Interviewer: The starting design is a nanobody against the nucleotide exchange factor GrpE from Acidobacteriota.

The target sequence is: MSDAGEGLIDAESRIQERMEELERERSERSAGVLTDPEARRAVESLKLARKEFERQLSLTTHELRRRQLTEALAEVDRKLEEAMAKL

The starting binder is: QVQLVESGGGLVQAGGSLRLSCGASGTISRLEWIGWYRQASGKQRELVASILRGGATYYADSVKGRFTISRDNAKNTVYLQMNSLKPEDTAVYYCKAVEEVDDDYLVYWGQGTQVTVSS

The predicted pose of the binder on its target:
């Protein structure tokens, strides 16, 4: 009777240890810190803008337009660097 | 998941050079942004250099022309080459990375490596 009781306590102990191990593993897999949704949206908006400017640049041979797009890309990259650094 | 480990720090005389390495367990070409920060004793942590996935780089004015950030995708490593070191560069150097996973961004920090520049 007491051996069965002690076995049950040991089994509960092992279950607790296993659950703590799984939680630690989940914690370690999430070691990266999730970012604030507003900051994420700012980054996504800048990435979309960058993609669009790149697309426009690939389609035009007009010199003034290319210069304007290149300047726009540089500004987007500056803002993207700032946004990434704040994450 | 990404884990970052810095190496390459140490003691060096003024005018010398060091190359810091930030090894990543994930693929560095998929990281959106990787940066090096430093923190001198009693001071705020400051961004020193960074590189975007597309290759654009940033340098703080205090290190521009002396420090170079680069990636080696084959070795899955980001480097900070530090030349013409000054005592003012003495600090703990940390790498930080930003990973995009689906609709989220995950931020990872390394543990830091000490750089000491003696006069």
């Amino acid at each position: 009777m007491s051996d069965a009781g002690e076995g049950l306590i040991d089994a509960e102990s092992r279950i607790q240890e296993r659950m703590e191990e799984l939680e630690r593993e989940r914690s370690e897999r999430s070691a990266g810190v999730l970012t604030d949704p507003e900051a994420r949206r700012a980054v996504e908006s800048l990435k979309l803008a960058r993609k669009e400017f790149e697309r426009q640049l690939s389609l035009t041979t007009h010199e003034l337009r290319r210069r304007q797009l290149t300047e726009a890309l540089a500004e987007v990259d500056r803002k993207l660097e700032e946004a990434m650094a704040k994450l | 998941q990404v884990q970052l480990v810095e190496s390459g720090g140490g003691l060096v005389q003024a005018g010398g050079s060091l190359r810091l390495s930030c090894g990543a367990s994930g693929t560095i070409s998929r990281l959106e942004w990787i940066g090096w920060y430093r923190q001198a004793s009693g001071k705020q942590r400051e961004l020193v250099a960074s590189i975007l996935r597309g290759g654009a780089t940033y340098y703080a004015d205090s290190v521009k022309g002396r420090f170079t950030i680069s990636r080696d995708n084959a070795k899955n490593t980001v480097y900070l080459q530090m030349n013409s070191l000054k005592p003012e560069d003495t600090a703990v150097y940390y790498c930080k990375a930003v990973e995009e996973v689906d609709d989220d961004y995950l931020v990872y920090w390394g543990q830091g490596t000490q750089v000491t520049v003696s006069s």

How does it sit?

Designer: Every structure and change in binding here is a prediction, and none is measured. Numbering runs sequentially along each chain, with no antibody scheme. The binder's CDR1 and CDR2 lie against the target helix spanning D77 to K86. CDR3 covers the target's terminal L87, reaches R40 to K47 on another helix, and pairs with the backbone around a short strand, A31 to V33.

Interviewer: In the first trial, does W33L/Y58L make it a weaker binder?

Designer: Yes, it is predicted to be weaker. In CDR1, W33 covers the target's E81, M84 and A85, while leucine reaches only M84. L58 in CDR2 adds contact with the target's D77 and R78, but binder S50 loses its hydrogen bond to E81, and binder K96 its bond to the A85 backbone. The smaller side chains may support this helix less well. The starting design remains the incumbent.

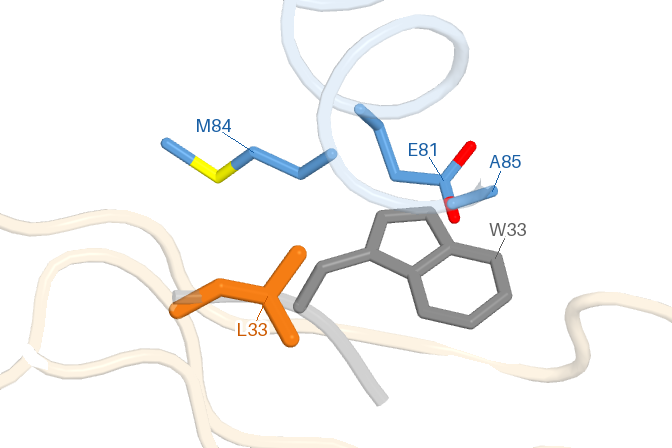
W33L beside target E81, M84 and A85, with the old side chain gray, the new one orange and the target's residues blue. Each close-up shows one of several predicted models, with close polar atoms joined by dashes; only those that persist from model to model count as bonds in the text.

Interviewer: True or false: compared with the incumbent, Y58R/V107I changes binding very little.

Designer: False; predicted binding deteriorates. R58 keeps tyrosine's contact with the target's E81 but brings a positive charge near the target's R78. In CDR3, I107 still touches target L87 but lacks valine's backbone pairing with V33. Either could explain the loss.

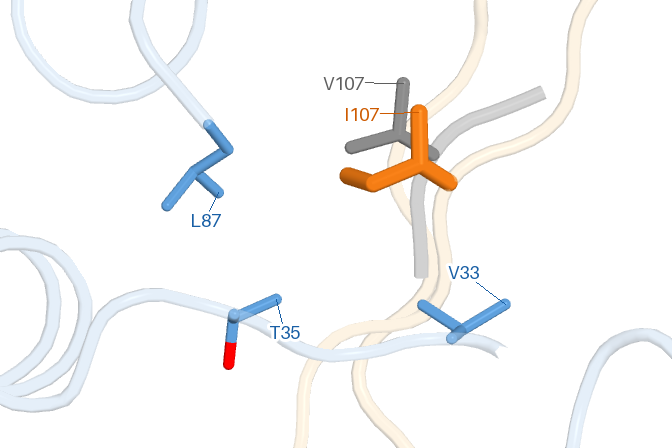
V107I with target V33, T35 and L87.

Interviewer: What would you expect from E32L/V98I?

Designer: Expect weaker binding, likely. Leucine at 32 in CDR1 keeps the contact with target M84 but cannot form glutamate's salt bridge to K47. I98 in CDR3 meets the target's M84 and L87 just as valine does. The missing bridge is the visible cost, though the extra bulk at 98 may matter too.

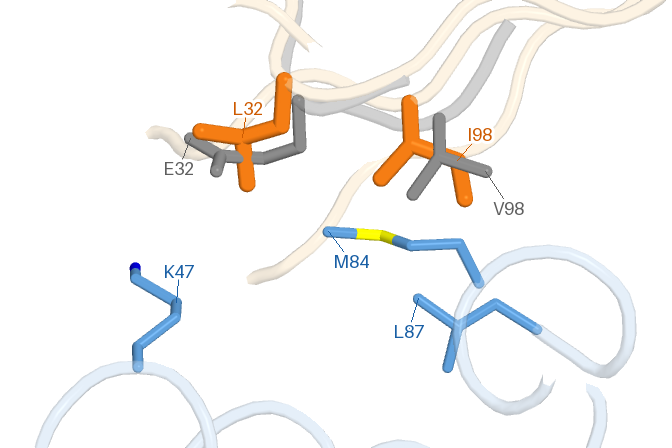
V98I and E32L with target K47, M84 and L87.

Interviewer: Would V98T/Y105E count as affinity-maturing?

Designer: No, it erodes predicted affinity. Y105 anchors CDR3, lying against the target's T35, R40, V43, E44 and L87 and hydrogen bonding to T35, E44 and K47. Glutamate forms a salt bridge with K47 but otherwise touches only V43 and L87. T98 keeps valine's contacts while placing a hydroxyl against greasy neighbours. A new charge pair seems poor compensation.

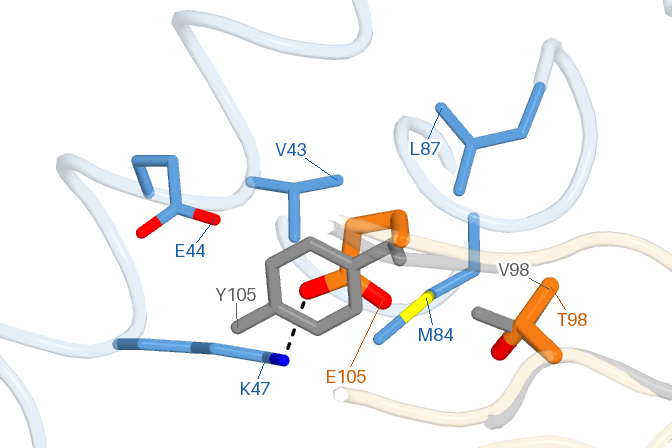
Y105E and V98T with target V43, E44, K47, M84 and L87, the old binder laid onto the new pose.

Interviewer: What happens to binding if we go with L52P/V98L?

Designer: It is predicted to get much weaker, and no reliable bound structure emerges. L52 in CDR2 normally rests on the target's D77 and L80, and V98 on M84 and L87. Proline could distort the loop and leucine could crowd its site, but both are guesses.

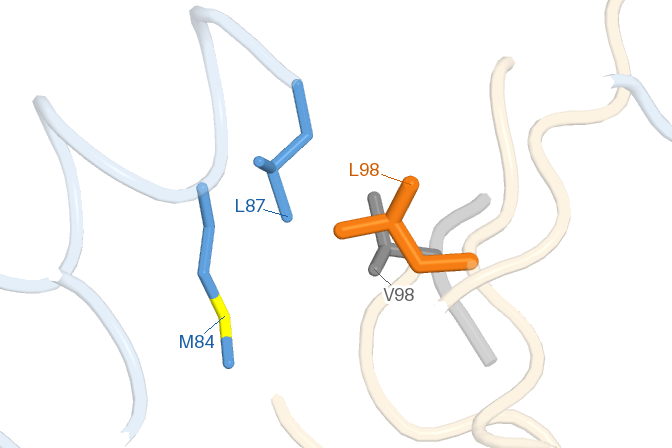
V98L with target M84 and L87.

Interviewer: Does W33Y/L106W make it a weaker binder?

Designer: No, a stronger one in the prediction, and it becomes the incumbent. Y33 gives up the target's E81 but keeps a ring against M84 and A85. In CDR3, L106 touches only target L34, whereas tryptophan spreads over G32, V33 and L34. Binder K96 also gains a hydrogen bond to the M84 backbone. Broader coverage of the strand plausibly helps, though the substitutions' shares are unknown.

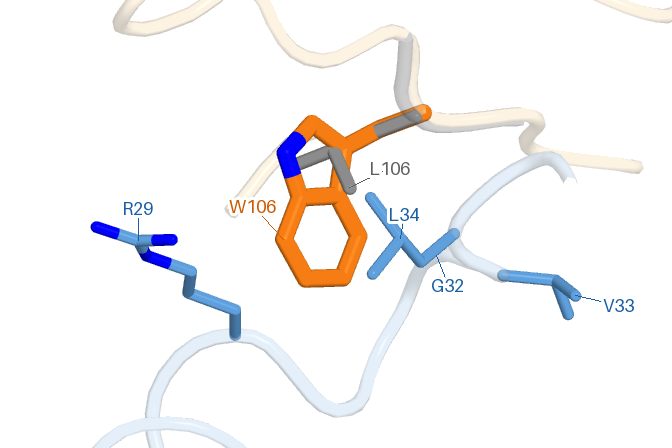
L106W with target R29, G32, V33 and L34.

Interviewer: True or false: L52H/Y58E changes binding very little.

Designer: False; computed binding deteriorates sharply, and the binder cannot be placed with confidence. The incumbent's L52 lies on the target's D77, L80 and E81, with Y58 also on E81. Histidine is more polar than leucine, and E58 would bring negative charge toward an acidic surface, so either may fit badly.

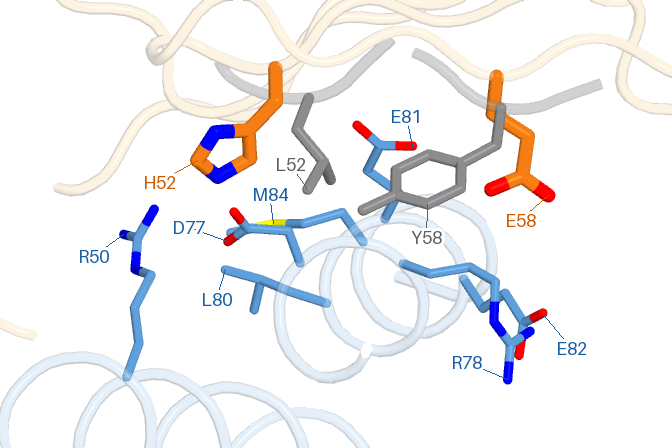
L52H and Y58E with target residues including D77, R78, L80 and E81.

Interviewer: What would you expect from D103G/V107W?

Designer: Expect stronger binding, probably, so both substitutions are carried forward. In CDR3, D103 only grazes target R40, and glycine likewise contributes little contact. W107 keeps valine's contact with target L87 and extends across S30 to V33, its backbone pairing moving from V33 to G32. Binder Y105 shifts its own pairing from T35 to L34, and binder E100 loses its salt bridge to K47. The broad ring is the likelier source of the gain, though glycine may help the loop adjust.

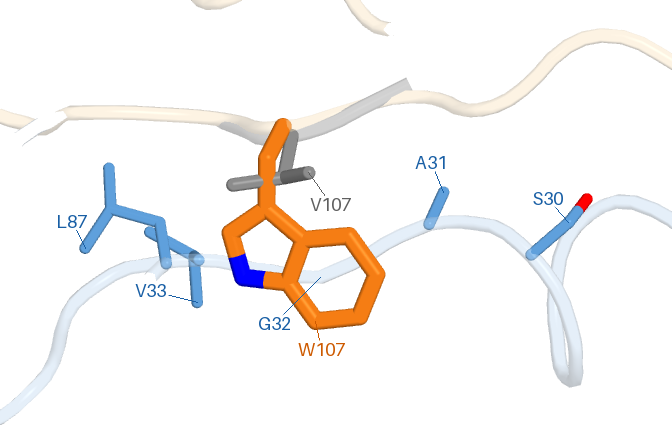
V107W with target S30, A31, G32, V33 and L87, the old binder laid onto the new pose.

Interviewer: Would G54T/D104W be an affinity-maturing change?

Designer: No, predicted affinity stays about flat, and the incumbent stands. Threonine at 54 in CDR2 settles against target R50, which glycine hardly reaches. In CDR3, W104 trades aspartate's salt bridge with target R40 for contact with I15, M19 and R40, while binder K96 stops resting on L87. Gains and losses may cancel.

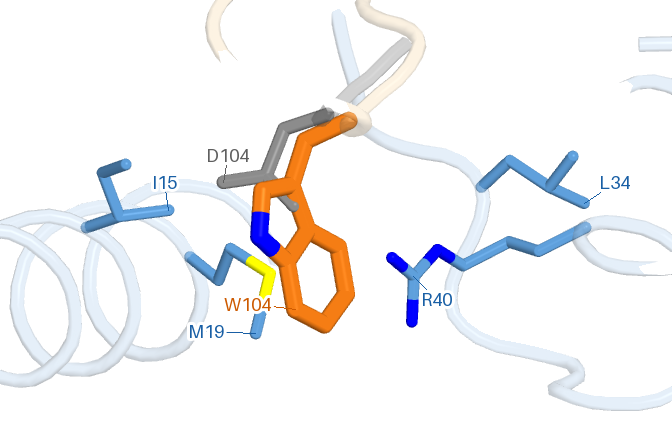
D104W with target I15, M19, L34 and R40, the old binder laid onto the new pose.

Interviewer: And what happens with A56S/D104W?

Designer: Nothing really; modelled binding is roughly unchanged, so neither is kept. Serine at 56 in CDR2 touches target D77 as alanine does. W104 now lies on the target's V33 and R40, and its different placement suggests it has no well-defined pocket. Binder E100 regains its bridge to K47, while binder S50 loses its bond to E81.

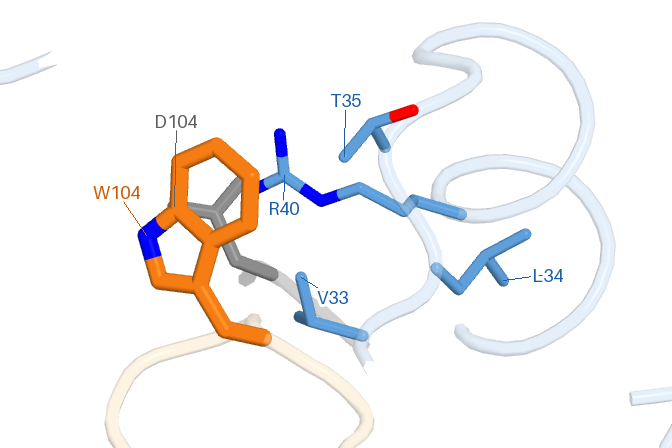
D104W with target V33, L34, T35 and R40.

Interviewer: Does L52F/Y108L make it a weaker binder?

Designer: Yes, far weaker by prediction, with no trustworthy pose. Phenylalanine is hydrophobic like leucine but may be too bulky against the target's D77, L80 and E81. Y108L also removes the CDR3 ring resting on target A31, so the cause is unresolved.

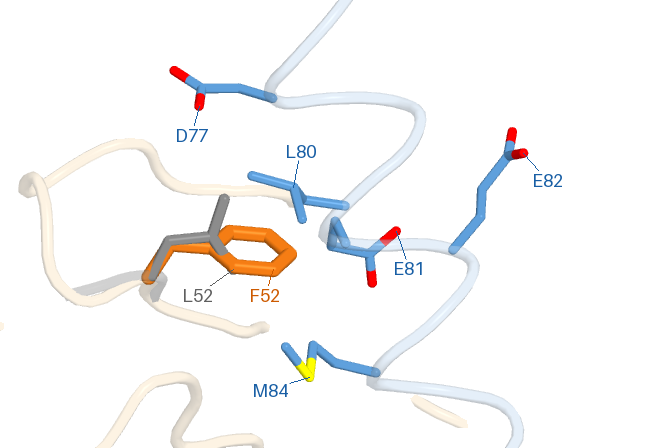
L52F with target residues including D77, L80 and E81, the variant laid onto the earlier design's pose.

Interviewer: True or false: E32F/W106N changes binding very little.

Designer: False; predicted binding falls steeply, and the docking becomes uncertain. Phenylalanine cannot keep E32's salt bridge to target K47, and asparagine puts a small polar group where W106 covers target V33. Both ways of holding the target probably suffer.

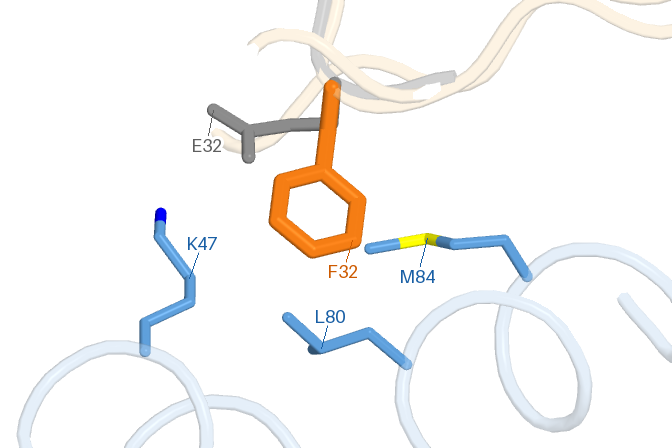
E32F with target K47, L80 and M84, the variant laid onto the earlier design's pose.

Interviewer: What would you expect from S50G/K96L?

Designer: Expect much weaker binding, with no convincing complex. S50 in CDR2 hydrogen bonds to target E81. K96 in CDR3 bonds to the backbone of the target's M84, A85 and L87, where exposed carbonyls at a helix end suit a positive amine. Neither replacement has a side chain that can make those bonds.

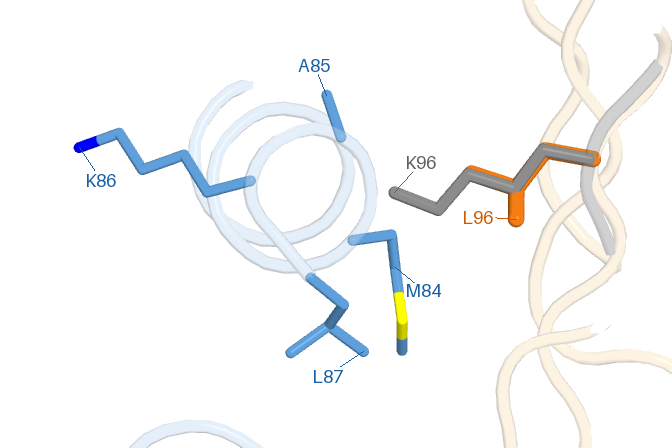
K96L with target M84, A85, K86 and L87, the variant laid onto the earlier design's pose.

Interviewer: Would Y33L/Y58N mature affinity?

Designer: No, it badly erodes computed affinity. L33 touches the target's E81 and M84 but loses A85. N58 stays on E81 and adds a hydrogen bond to the D77 backbone. The binder's framework Y37 swaps its bond to the A85 backbone for one to E81, and binder S50 loses E81. Despite the new bonds, removing both rings appears to unsettle the fit along the helix.

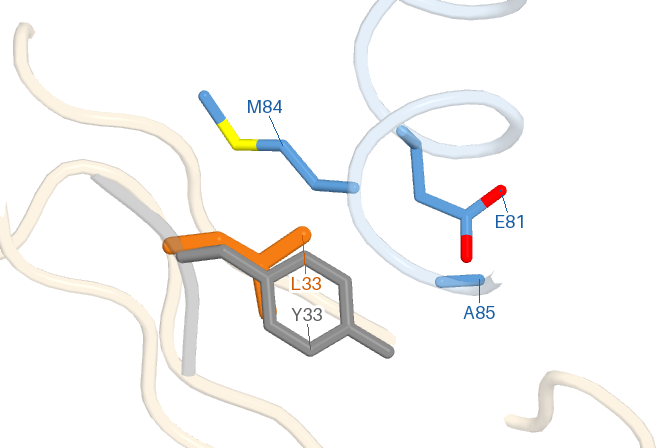
Y33L with target E81, M84 and A85.

Interviewer: What happens if we go with L52R/Y108W?

Designer: Predicted binding gets far weaker, and no dependable pose remains. Arginine might seem suited to the target's D77 and E81, but it replaces a compact hydrophobic contact with L80. Tryptophan also enlarges the ring beside target A31. Without a structure, I cannot separate their effects.

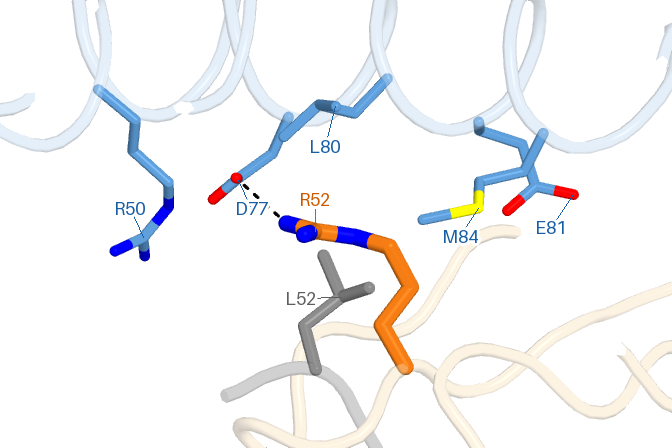
L52R with target R50, D77, L80, E81 and M84.

Interviewer: Does Y33I/W107E make it a weaker binder?

Designer: Yes, much weaker in the model, and the pose shifts. I33 keeps only target M84. E107 pairs with the V33 backbone and touches T35, but abandons tryptophan's contacts with the target's S30 to G32 and L87. CDR2 slides along the helix, and binder Y37 and S50 lose their hydrogen bonds. The rings may help hold the binder in register.

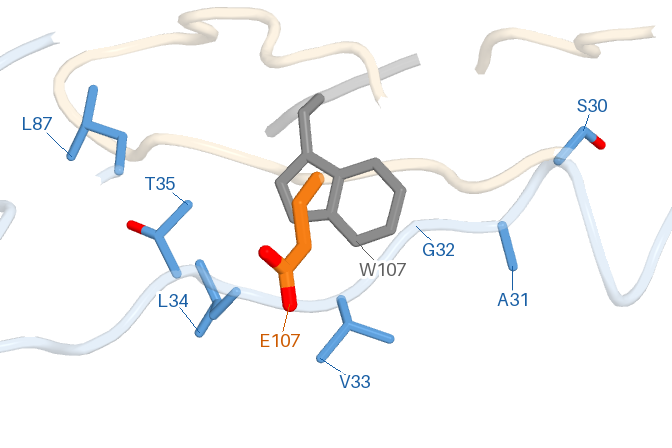
W107E with target S30 to T35 and L87.

Interviewer: True or false: S50T/V98A changes binding very little.

Designer: False; predicted binding deteriorates greatly, leaving the pose in doubt. Threonine keeps a hydroxyl, but its methyl may disturb the bond to target E81. Alanine probably leaves a gap where V98 meets the target's M84 and L87.

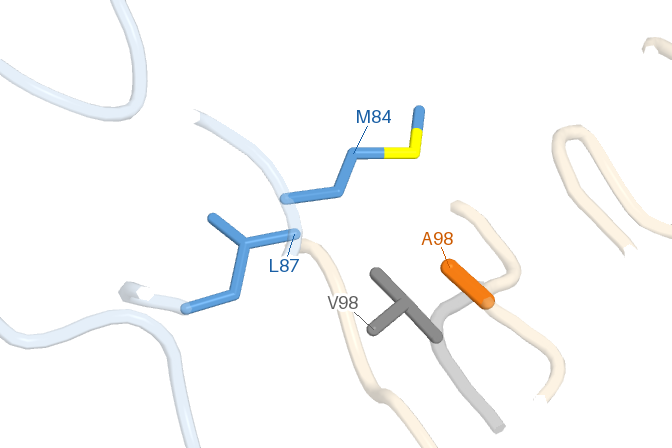
V98A with target M84 and L87.

Interviewer: Which design comes out best overall?

Designer: The one carrying W33Y/D103G/L106W/V107W. It is predicted to bind far better than the start, with moderate confidence in its interface.

Its sequence is: QVQLVESGGGLVQAGGSLRLSCGASGTISRLEYIGWYRQASGKQRELVASILRGGATYYADSVKGRFTISRDNAKNTVYLQMNSLKPEDTAVYYCKAVEEVDGDYWWYWGQGTQVTVSS

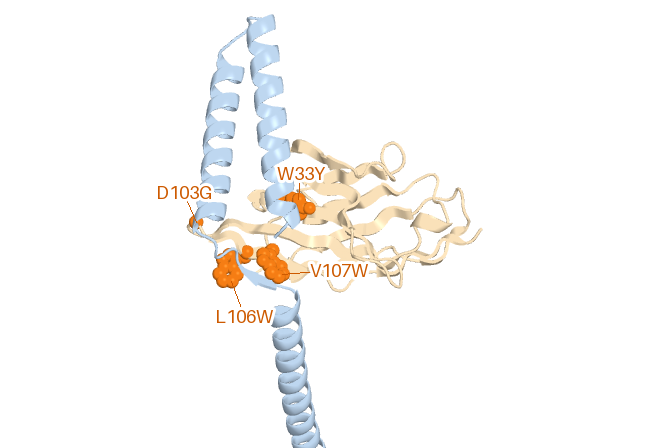
The whole final complex, target pale blue and binder pale orange, with side chains that differ from the start as orange spheres.

Interviewer: So what does this target want from a binder?

Designer: Every trial pairs substitutions, so single-position lessons are inferences. The predictions favor broad aromatic side chains in CDR3: tryptophans at 106 and 107 over the target's S30 to V33 stretch, and Y105 against the R40 to K47 helix. On the terminal helix, they favor rings at binder positions 33 and 58, with compact hydrophobic L52 and V98 against the target's L80, M84 and L87.

They also favor keeping the binder's polar anchors: E32 for target K47, S50 for E81, and Y37 and K96 for the backbone at the helix end. Binder positions 54, 56, 103 and 104 look more tolerant. They disfavor aliphatic replacements at 33, charge at 58, glutamate at 105 or 107, and reshaping 52 or 98, even with another hydrophobic side chain.